# Mutational analysis of a minibinder against Required for excision 1-B domain containing

The target is the Euteleostomi protein Required for excision 1-B domain containing, possibly a single domain of it.

Target sequence: YRSRALGSLTGRERAPGRCPTSPPPLSLPPPPQTDEAVRALLQRFYALQGERVEAYRLLEEGHRAYLSSAPHYDFPRYRQLVHELTLGFSRISREVLQLQARLRDQHGRPELAQHLARLQEREQEKLQLTAQLQLARQRVQDEPGVDAHQQEVLIKTIEAISEILQDLKYDSEEAE

Starting binder sequence: EVKRRRKQFKKFYELLKEFWRKQMGLPIAERPAAELEEAEEEEEEAEKEFDRMYDEYEKSFEKLEKEEEEQ

Predicted complex (target, then binder):
Amino acid sequence: YRSRALGSLTGRERAPGRCPTSPPPLSLPPPPQTDEAVRALLQRFYALQGERVEAYRLLEEGHRAYLSSAPHYDFPRYRQLVHELTLGFSRISREVLQLQARLRDQHGRPELAQHLARLQEREQEKLQLTAQLQLARQRVQDEPGVDAHQQEVLIKTIEAISEILQDLKYDSEEAE
Amino acid sequence: EVKRRRKQFKKFYELLKEFWRKQMGLPIAERPAAELEEAEEEEEEAEKEFDRMYDEYEKSFEKLEKEEEEQ
Repeated sequence: YRSRALGSLTGRERAPGRCPTSPPPLSLPPPPQTDEAVRALLQRFYALQGERVEAYRLLEEGHRAYLSSAPHYDFPRYRQLVHELTLGFSRISREVLQLQARLRDQHGRPELAQHLARLQEREQEKLQLTAQLQLARQRVQDEPGVDAHQQEVLIKTIEAISEILQDLKYDSEEAE
Repeated sequence: EVKRRRKQFKKFYELLKEFWRKQMGLPIAERPAAELEEAEEEEEEAEKEFDRMYDEYEKSFEKLEKEEEEQ
């Protein structure tokens, strides 16, 4: 695989003495590059949200496979998956932070950057609930004497809250 | 046997707590100082919940190991 440099052909601003002969009298609207650039940033954000959905699916699938390997749990495989997904979630969050900064600092859209920041807070809440959910499910299988019914009610409550957080993230995006 | 299951769960717990910590340790949202203190309190409370879940599990295994020794 070979990446192509997208470098600009020049890194310098033009000399201030340059004058066009005349601007068009009316009527070129500003170039649509700013609106297109903002749209591209939001499209990248939605793509990153899709990567999160897939990462949560892989994490759930991996834990289910781990549970199925009882009583000789395949911990090395599960640990590797969790490690890879940790790096993936971290990369996605760093890219979202970069999108926020560009929306705020390069495009003058602090209201959009703030929306992304609020959605990122919901994401952190979901990550916390996800870890607690897997721990609760593991307790049900492993802990002697656990009240399985009581733990299953807790699990369903956490799942419901996590789904609400996910829905809020998408509903909020559509409102913009 | 019980000791093996206890050790396996401890490794699982530590992995999930580390997963959560690495997500919370990122500078994902820059916040004013007042919001930073509130976020630190929320992180502290969440860590206490992880520790509480682990402590309950450890107590169950301690009880089971005691019962095996008495038999």

All structures, and all gains, losses and neutral effects on binding, are computed rather than measured.

## 1. F19Y

The F19Y mutation is predicted to hurt binding relative to the starting design, which remains the incumbent. In the binder's first helix, F19 rests against target V82, T86, F89 and L127. Tyrosine reaches target L59 and A131 but leaves T86 and L127. Its hydroxyl probably fits poorly in this largely nonpolar patch.

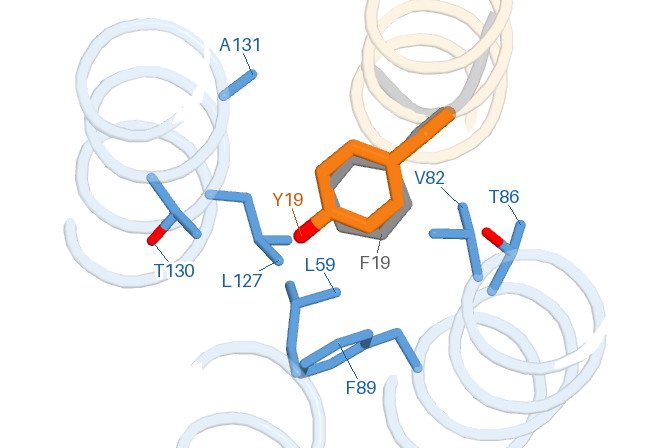
F19Y, with the old side chain gray, the new one orange, and target residues including V82, T86, F89 and L127 blue. In every panel, a dashed line is a polar contact in that particular model; only those that persist from model to model count as bonds in the text.

## 2. Q23V

Under Q23V, predicted binding is worse, and the incumbent stands. Binder Q23, late in the first helix, hydrogen-bonds to the backbone of target T86. Valine touches target T86, F89 and L127, but its side chain cannot form that bond, which likely explains the decline.

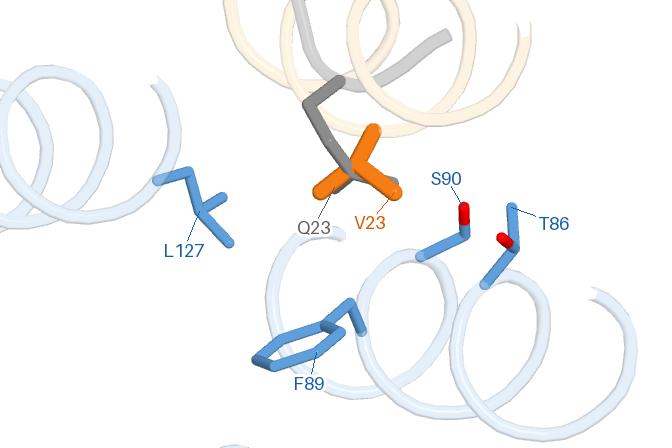
Q23V beside target T86, F89, S90 and L127.

## 3. Q23N+M53I

For Q23N+M53I, modelled binding improves, and this design becomes the incumbent. The shorter amide of N23 exchanges the bond to target T86 for hydrogen bonds to the backbone and side chain of S90. In the binder's second helix, I53 keeps contact with target L135 and trades A136 for Q132. Binder K63 also gains a salt bridge to target D147. This comparison alone cannot apportion the benefit between the mutations.

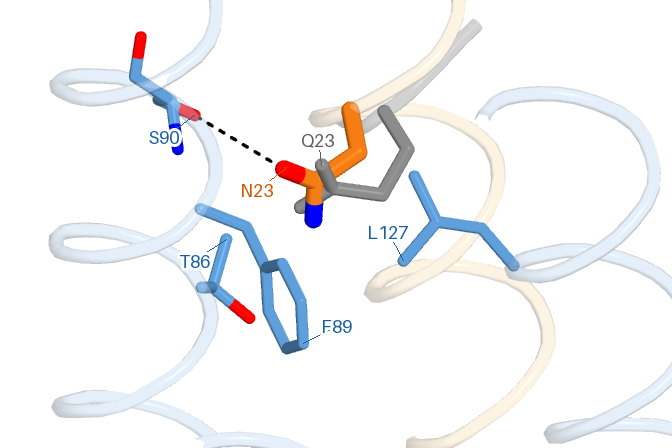
Q23N with target T86, F89, S90 and L127.

## 4. N23I

All told, the N23I variant is expected to bind more weakly than the incumbent and is dropped. Isoleucine lies against target F89 and L127, and its backbone bonds to Q124, but the hydrogen bonds to S90 disappear. As with valine, nonpolar contact seems a poor substitute for an amide here.

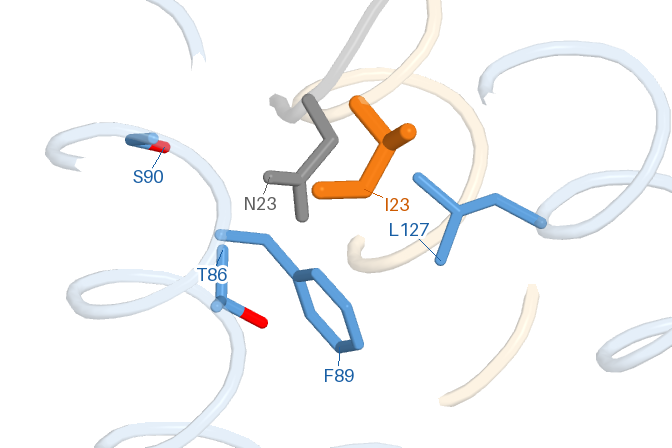
N23I near target T86, F89, S90 and L127.

## 5. I53M

The reversion I53M is predicted to render the binder less potent than the incumbent, so I53 stays. Both side chains touch target Q132 and L135, leaving the local contacts uninformative, although binder K63 loses its salt bridge to target D147. The less flexible isoleucine may seat the second helix better, and it evidently contributes to the gain in design 3.

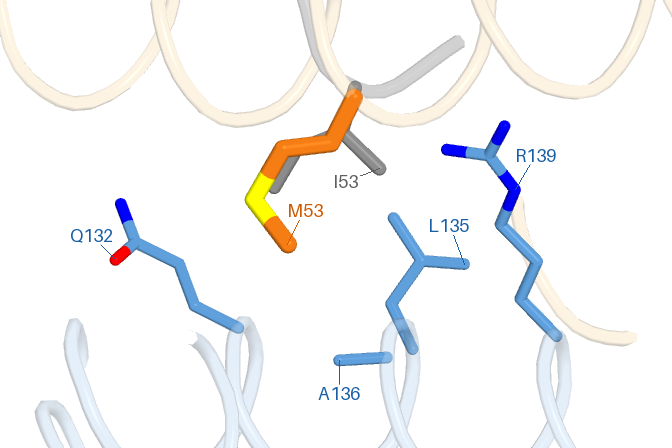
I53M alongside target Q132, L135, A136 and R139.

## 6. F19M+A46G

Following F19M+A46G, computed binding is essentially unaltered, and neither mutation is kept. M19 preserves the ring's contacts with target L59, V82, T86, F89 and L127, suggesting that a flexible hydrophobe can serve here. In the second helix, G46 gives up most of alanine's contact with target Q128. Opposing effects could be cancelling.

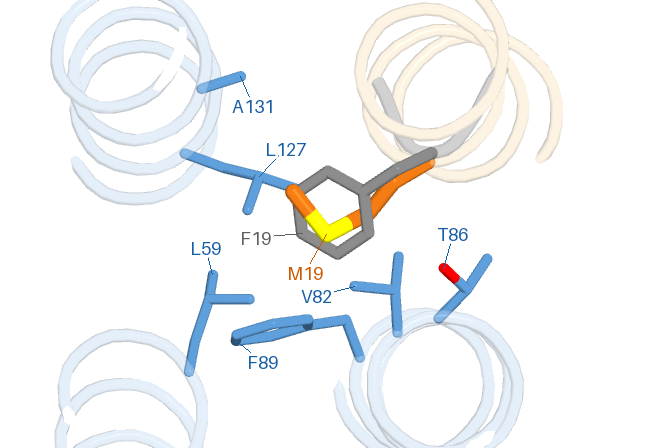
F19M among target L59, V82, T86, F89 and L127.

## 7. F12S+F50Y

The F12S+F50Y pair is predicted to hurt binding severely and is discarded. In the first helix, F12 nestles among target H63, Y66, Y78, Q134, L135 and Q138, whereas serine offers only a hydrogen bond to Q138. Y50, in the second helix, retains contact with target A131, Q132 and L135. Vacating the site of binder F12 is a plausible cause, but the added hydroxyl at position 50 may also cost.

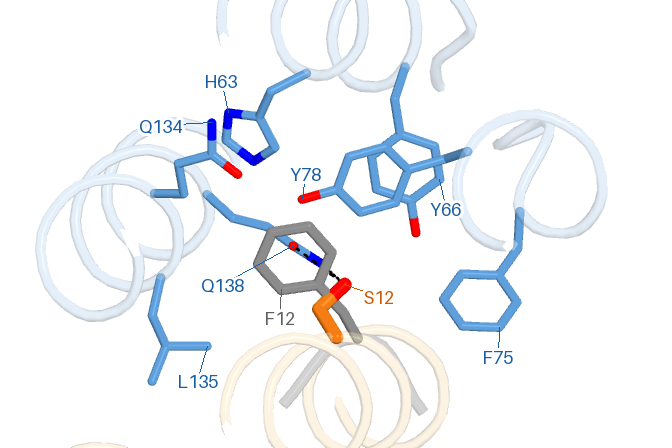
F12S amid target H63, Y66, Y78, Q134, L135 and Q138.

## 8. F9N+E30R

Under F9N+E30R, modelled binding is far worse, and the incumbent stays. F9, in the first helix, covers target L135, Q138 and R139, while the small, polar asparagine only grazes Q138 and D142. In the binder's loop, E30 leans on target L97, and arginine instead brushes R104. Lost aromatic packing is the likelier cause, though neither mutation is tested alone.

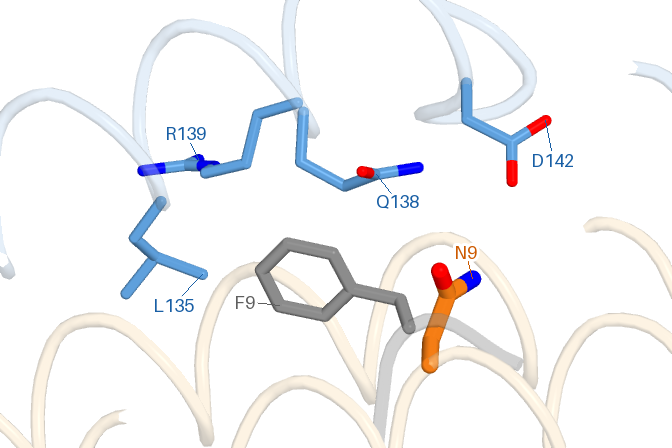
F9N facing target L135, Q138, R139 and D142.

## 9. K11P+L16F

For K11P+L16F, predicted binding worsens sharply, and both first-helix mutations are rejected. P11 still touches target F75, but proline tends to disrupt helices. L16 contacts target Q134 and L135, and the bulkier phenylalanine also reaches L59, Y78, V82 and A131. The binder shifts, and its F19 loses target L59 and V82. Crowding, helix distortion or both may be responsible.

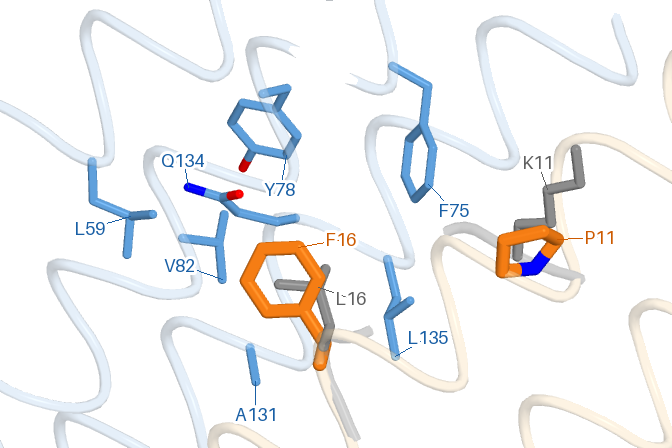
K11P+L16F with target L59, F75, Y78, V82, Q134 and L135.

## 10. Y57S

Overall, the Y57S variant is expected to bind more strongly and becomes the incumbent, retaining Q23N+M53I. In the second helix, Y57 makes only glancing contact with target R139 and E143. Serine settles against R139 and hydrogen-bonds to E143, which binder S60 and L64 now also pack against. The smaller side chain probably lets this stretch of helix approach more closely.

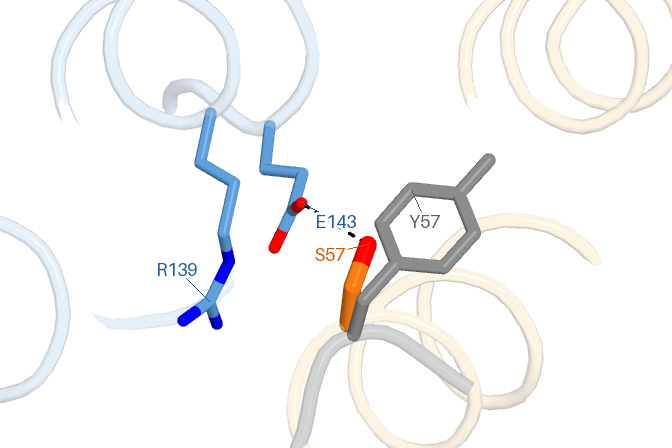
Y57S next to target R139 and E143.

## 11. S60E

S60E is predicted to make the binder less potent than the new incumbent and is not adopted. Binder S60, in the second helix, hydrogen-bonds to target E143 and Q150. Glutamate keeps the Q150 bond and touches target V146 but loses E143. Replacing a hydroxyl donor with a negative charge near that carboxylate is probably unfavorable.

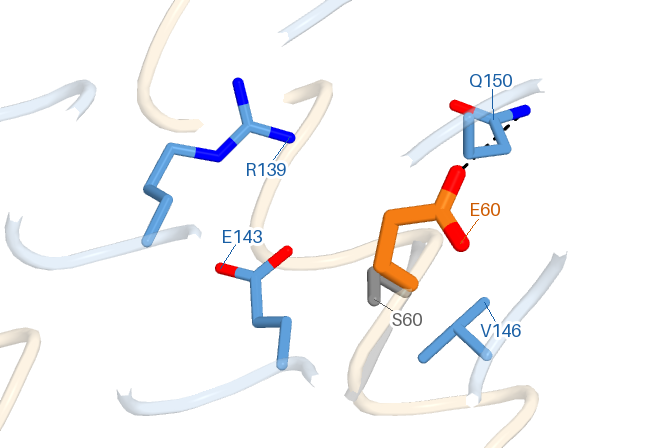
S60E near target E143, V146 and Q150.

## 12. E30K

Following E30K, computed binding is about the same, so the incumbent remains. Lysine gives up the loop's contact with target L97 and finds no stable partner. This tolerance of a positive charge suggests that F9N, more than E30R, drives the loss in design 8.

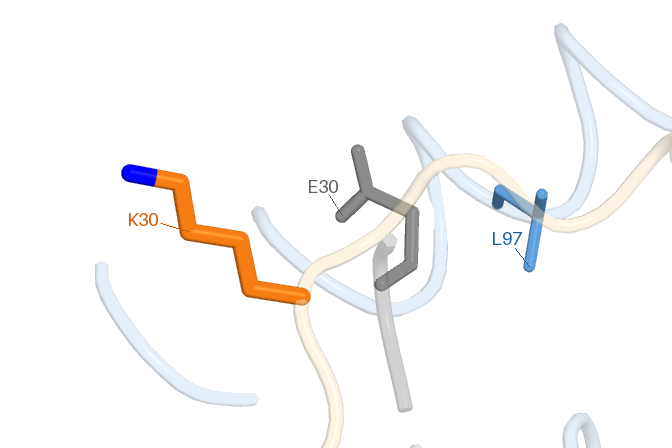
E30K beside target L97.

## 13. F50Y+S60Q

The F50Y+S60Q combination is predicted to hurt binding greatly and is set aside. Y50 again keeps target A131, Q132 and L135 as neighbors. Q60 touches target E143 but lacks serine's hydrogen bonds to E143 and Q150. Those lost bonds may matter, as may the cost of burying a tyrosine hydroxyl.

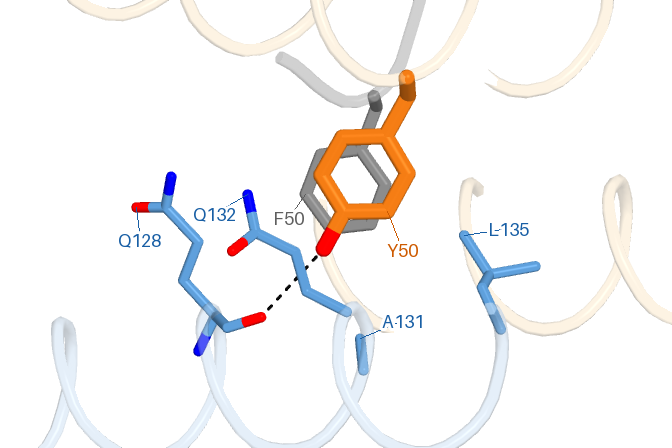
F50Y against target Q128, A131, Q132 and L135.

## 14. N23I+F50Y

Under N23I+F50Y, predicted binding is far worse, leaving the incumbent in place. The binder cannot be placed reliably on the target, so its new contacts are unknown. Isoleucine cannot reproduce asparagine's side-chain bonding to target S90. The loss exceeds that of N23I alone on an earlier incumbent, hinting that F50Y adds a penalty.

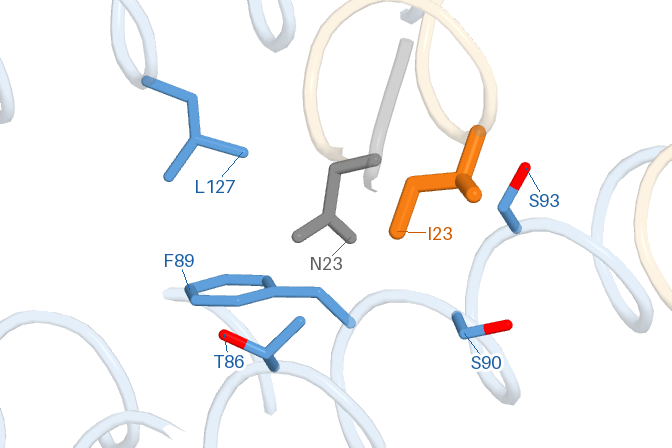
N23I with target T86, F89, S90, S93 and L127.

## 15. R31L

For R31L, modelled binding holds roughly steady, and the mutation is not carried forward. In the binder's loop, R31 scarcely reaches target E121, while leucine contacts both A117 and E121. Binder E30 gains a salt bridge to target R104 but leaves L97, and binder L26 loses target R94. These exchanges may offset one another.

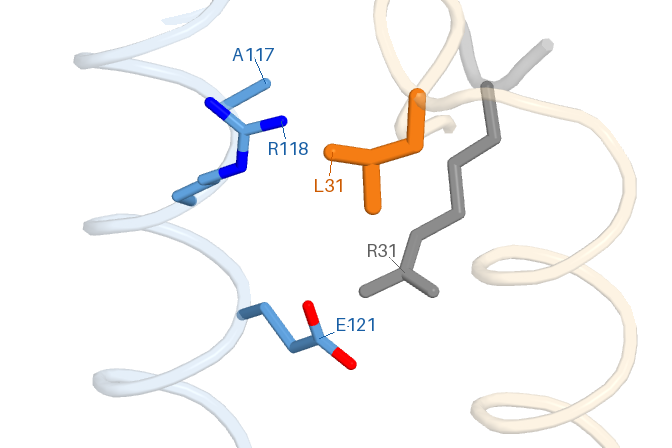
R31L near target A117, R118 and E121, with the old binder superimposed on the new pose.

## 16. L64S

All told, the L64S variant is expected to bind more weakly and is rejected. Late in the second helix, L64 lies against target E143 and V146, whereas serine touches only P144. Binder S60 also loses its hydrogen bond to target Q150. Leucine's bulk may help hold this end of the helix in position.

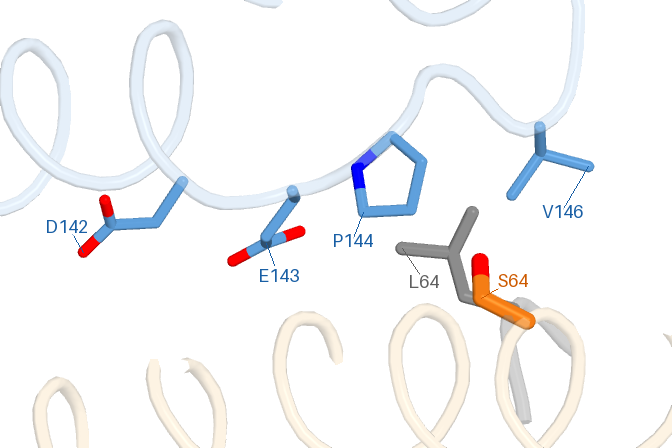
L64S beside target E143, P144 and V146.

## Final design and target preferences

The best design carries Q23N+M53I+Y57S and is predicted to bind far better than the starting binder, with a confidently modelled interface.

Final binder sequence: EVKRRRKQFKKFYELLKEFWRKNMGLPIAERPAAELEEAEEEEEEAEKEFDRIYDESEKSFEKLEKEEEEQ

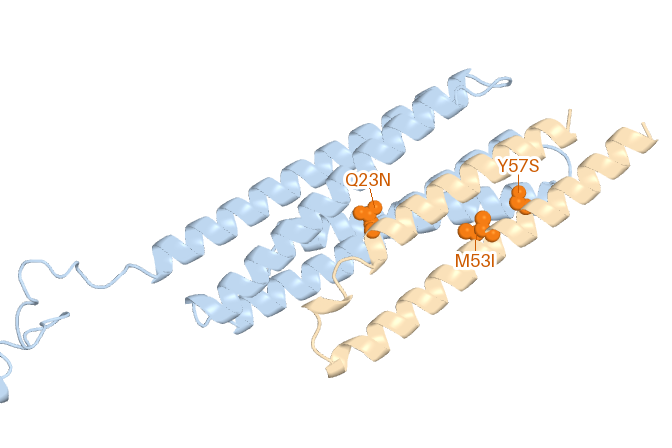
The final complex, with the target pale blue, the binder pale orange and the Q23N+M53I+Y57S side chains as orange spheres.

The predictions favor a hydrophobic face on the binder's first helix, formed by F9, F12, L15, L16 and F19. Aromatic rings appear valuable at 9 and 12, near target L135 and Q138, although that evidence comes from paired mutations. Position 19 suits phenylalanine and possibly methionine. On the second helix, the models favor isoleucine at 53, leucine at 64 and probably phenylalanine at 50.

Compact hydrogen-bonding side chains complete the favored interface: asparagine at 23 for target S90, and serines at 57 and 60 for target E143. Binder loop positions 30 and 31 appear tolerant.

The predictions disfavor tyrosine at 19, branched hydrophobes at 23, glutamate at 60 and serine at 64. They also argue against small polar residues at 9 or 12, the K11P+L16F pair, and F50Y, which is never tested alone but accompanies a large predicted loss wherever it appears.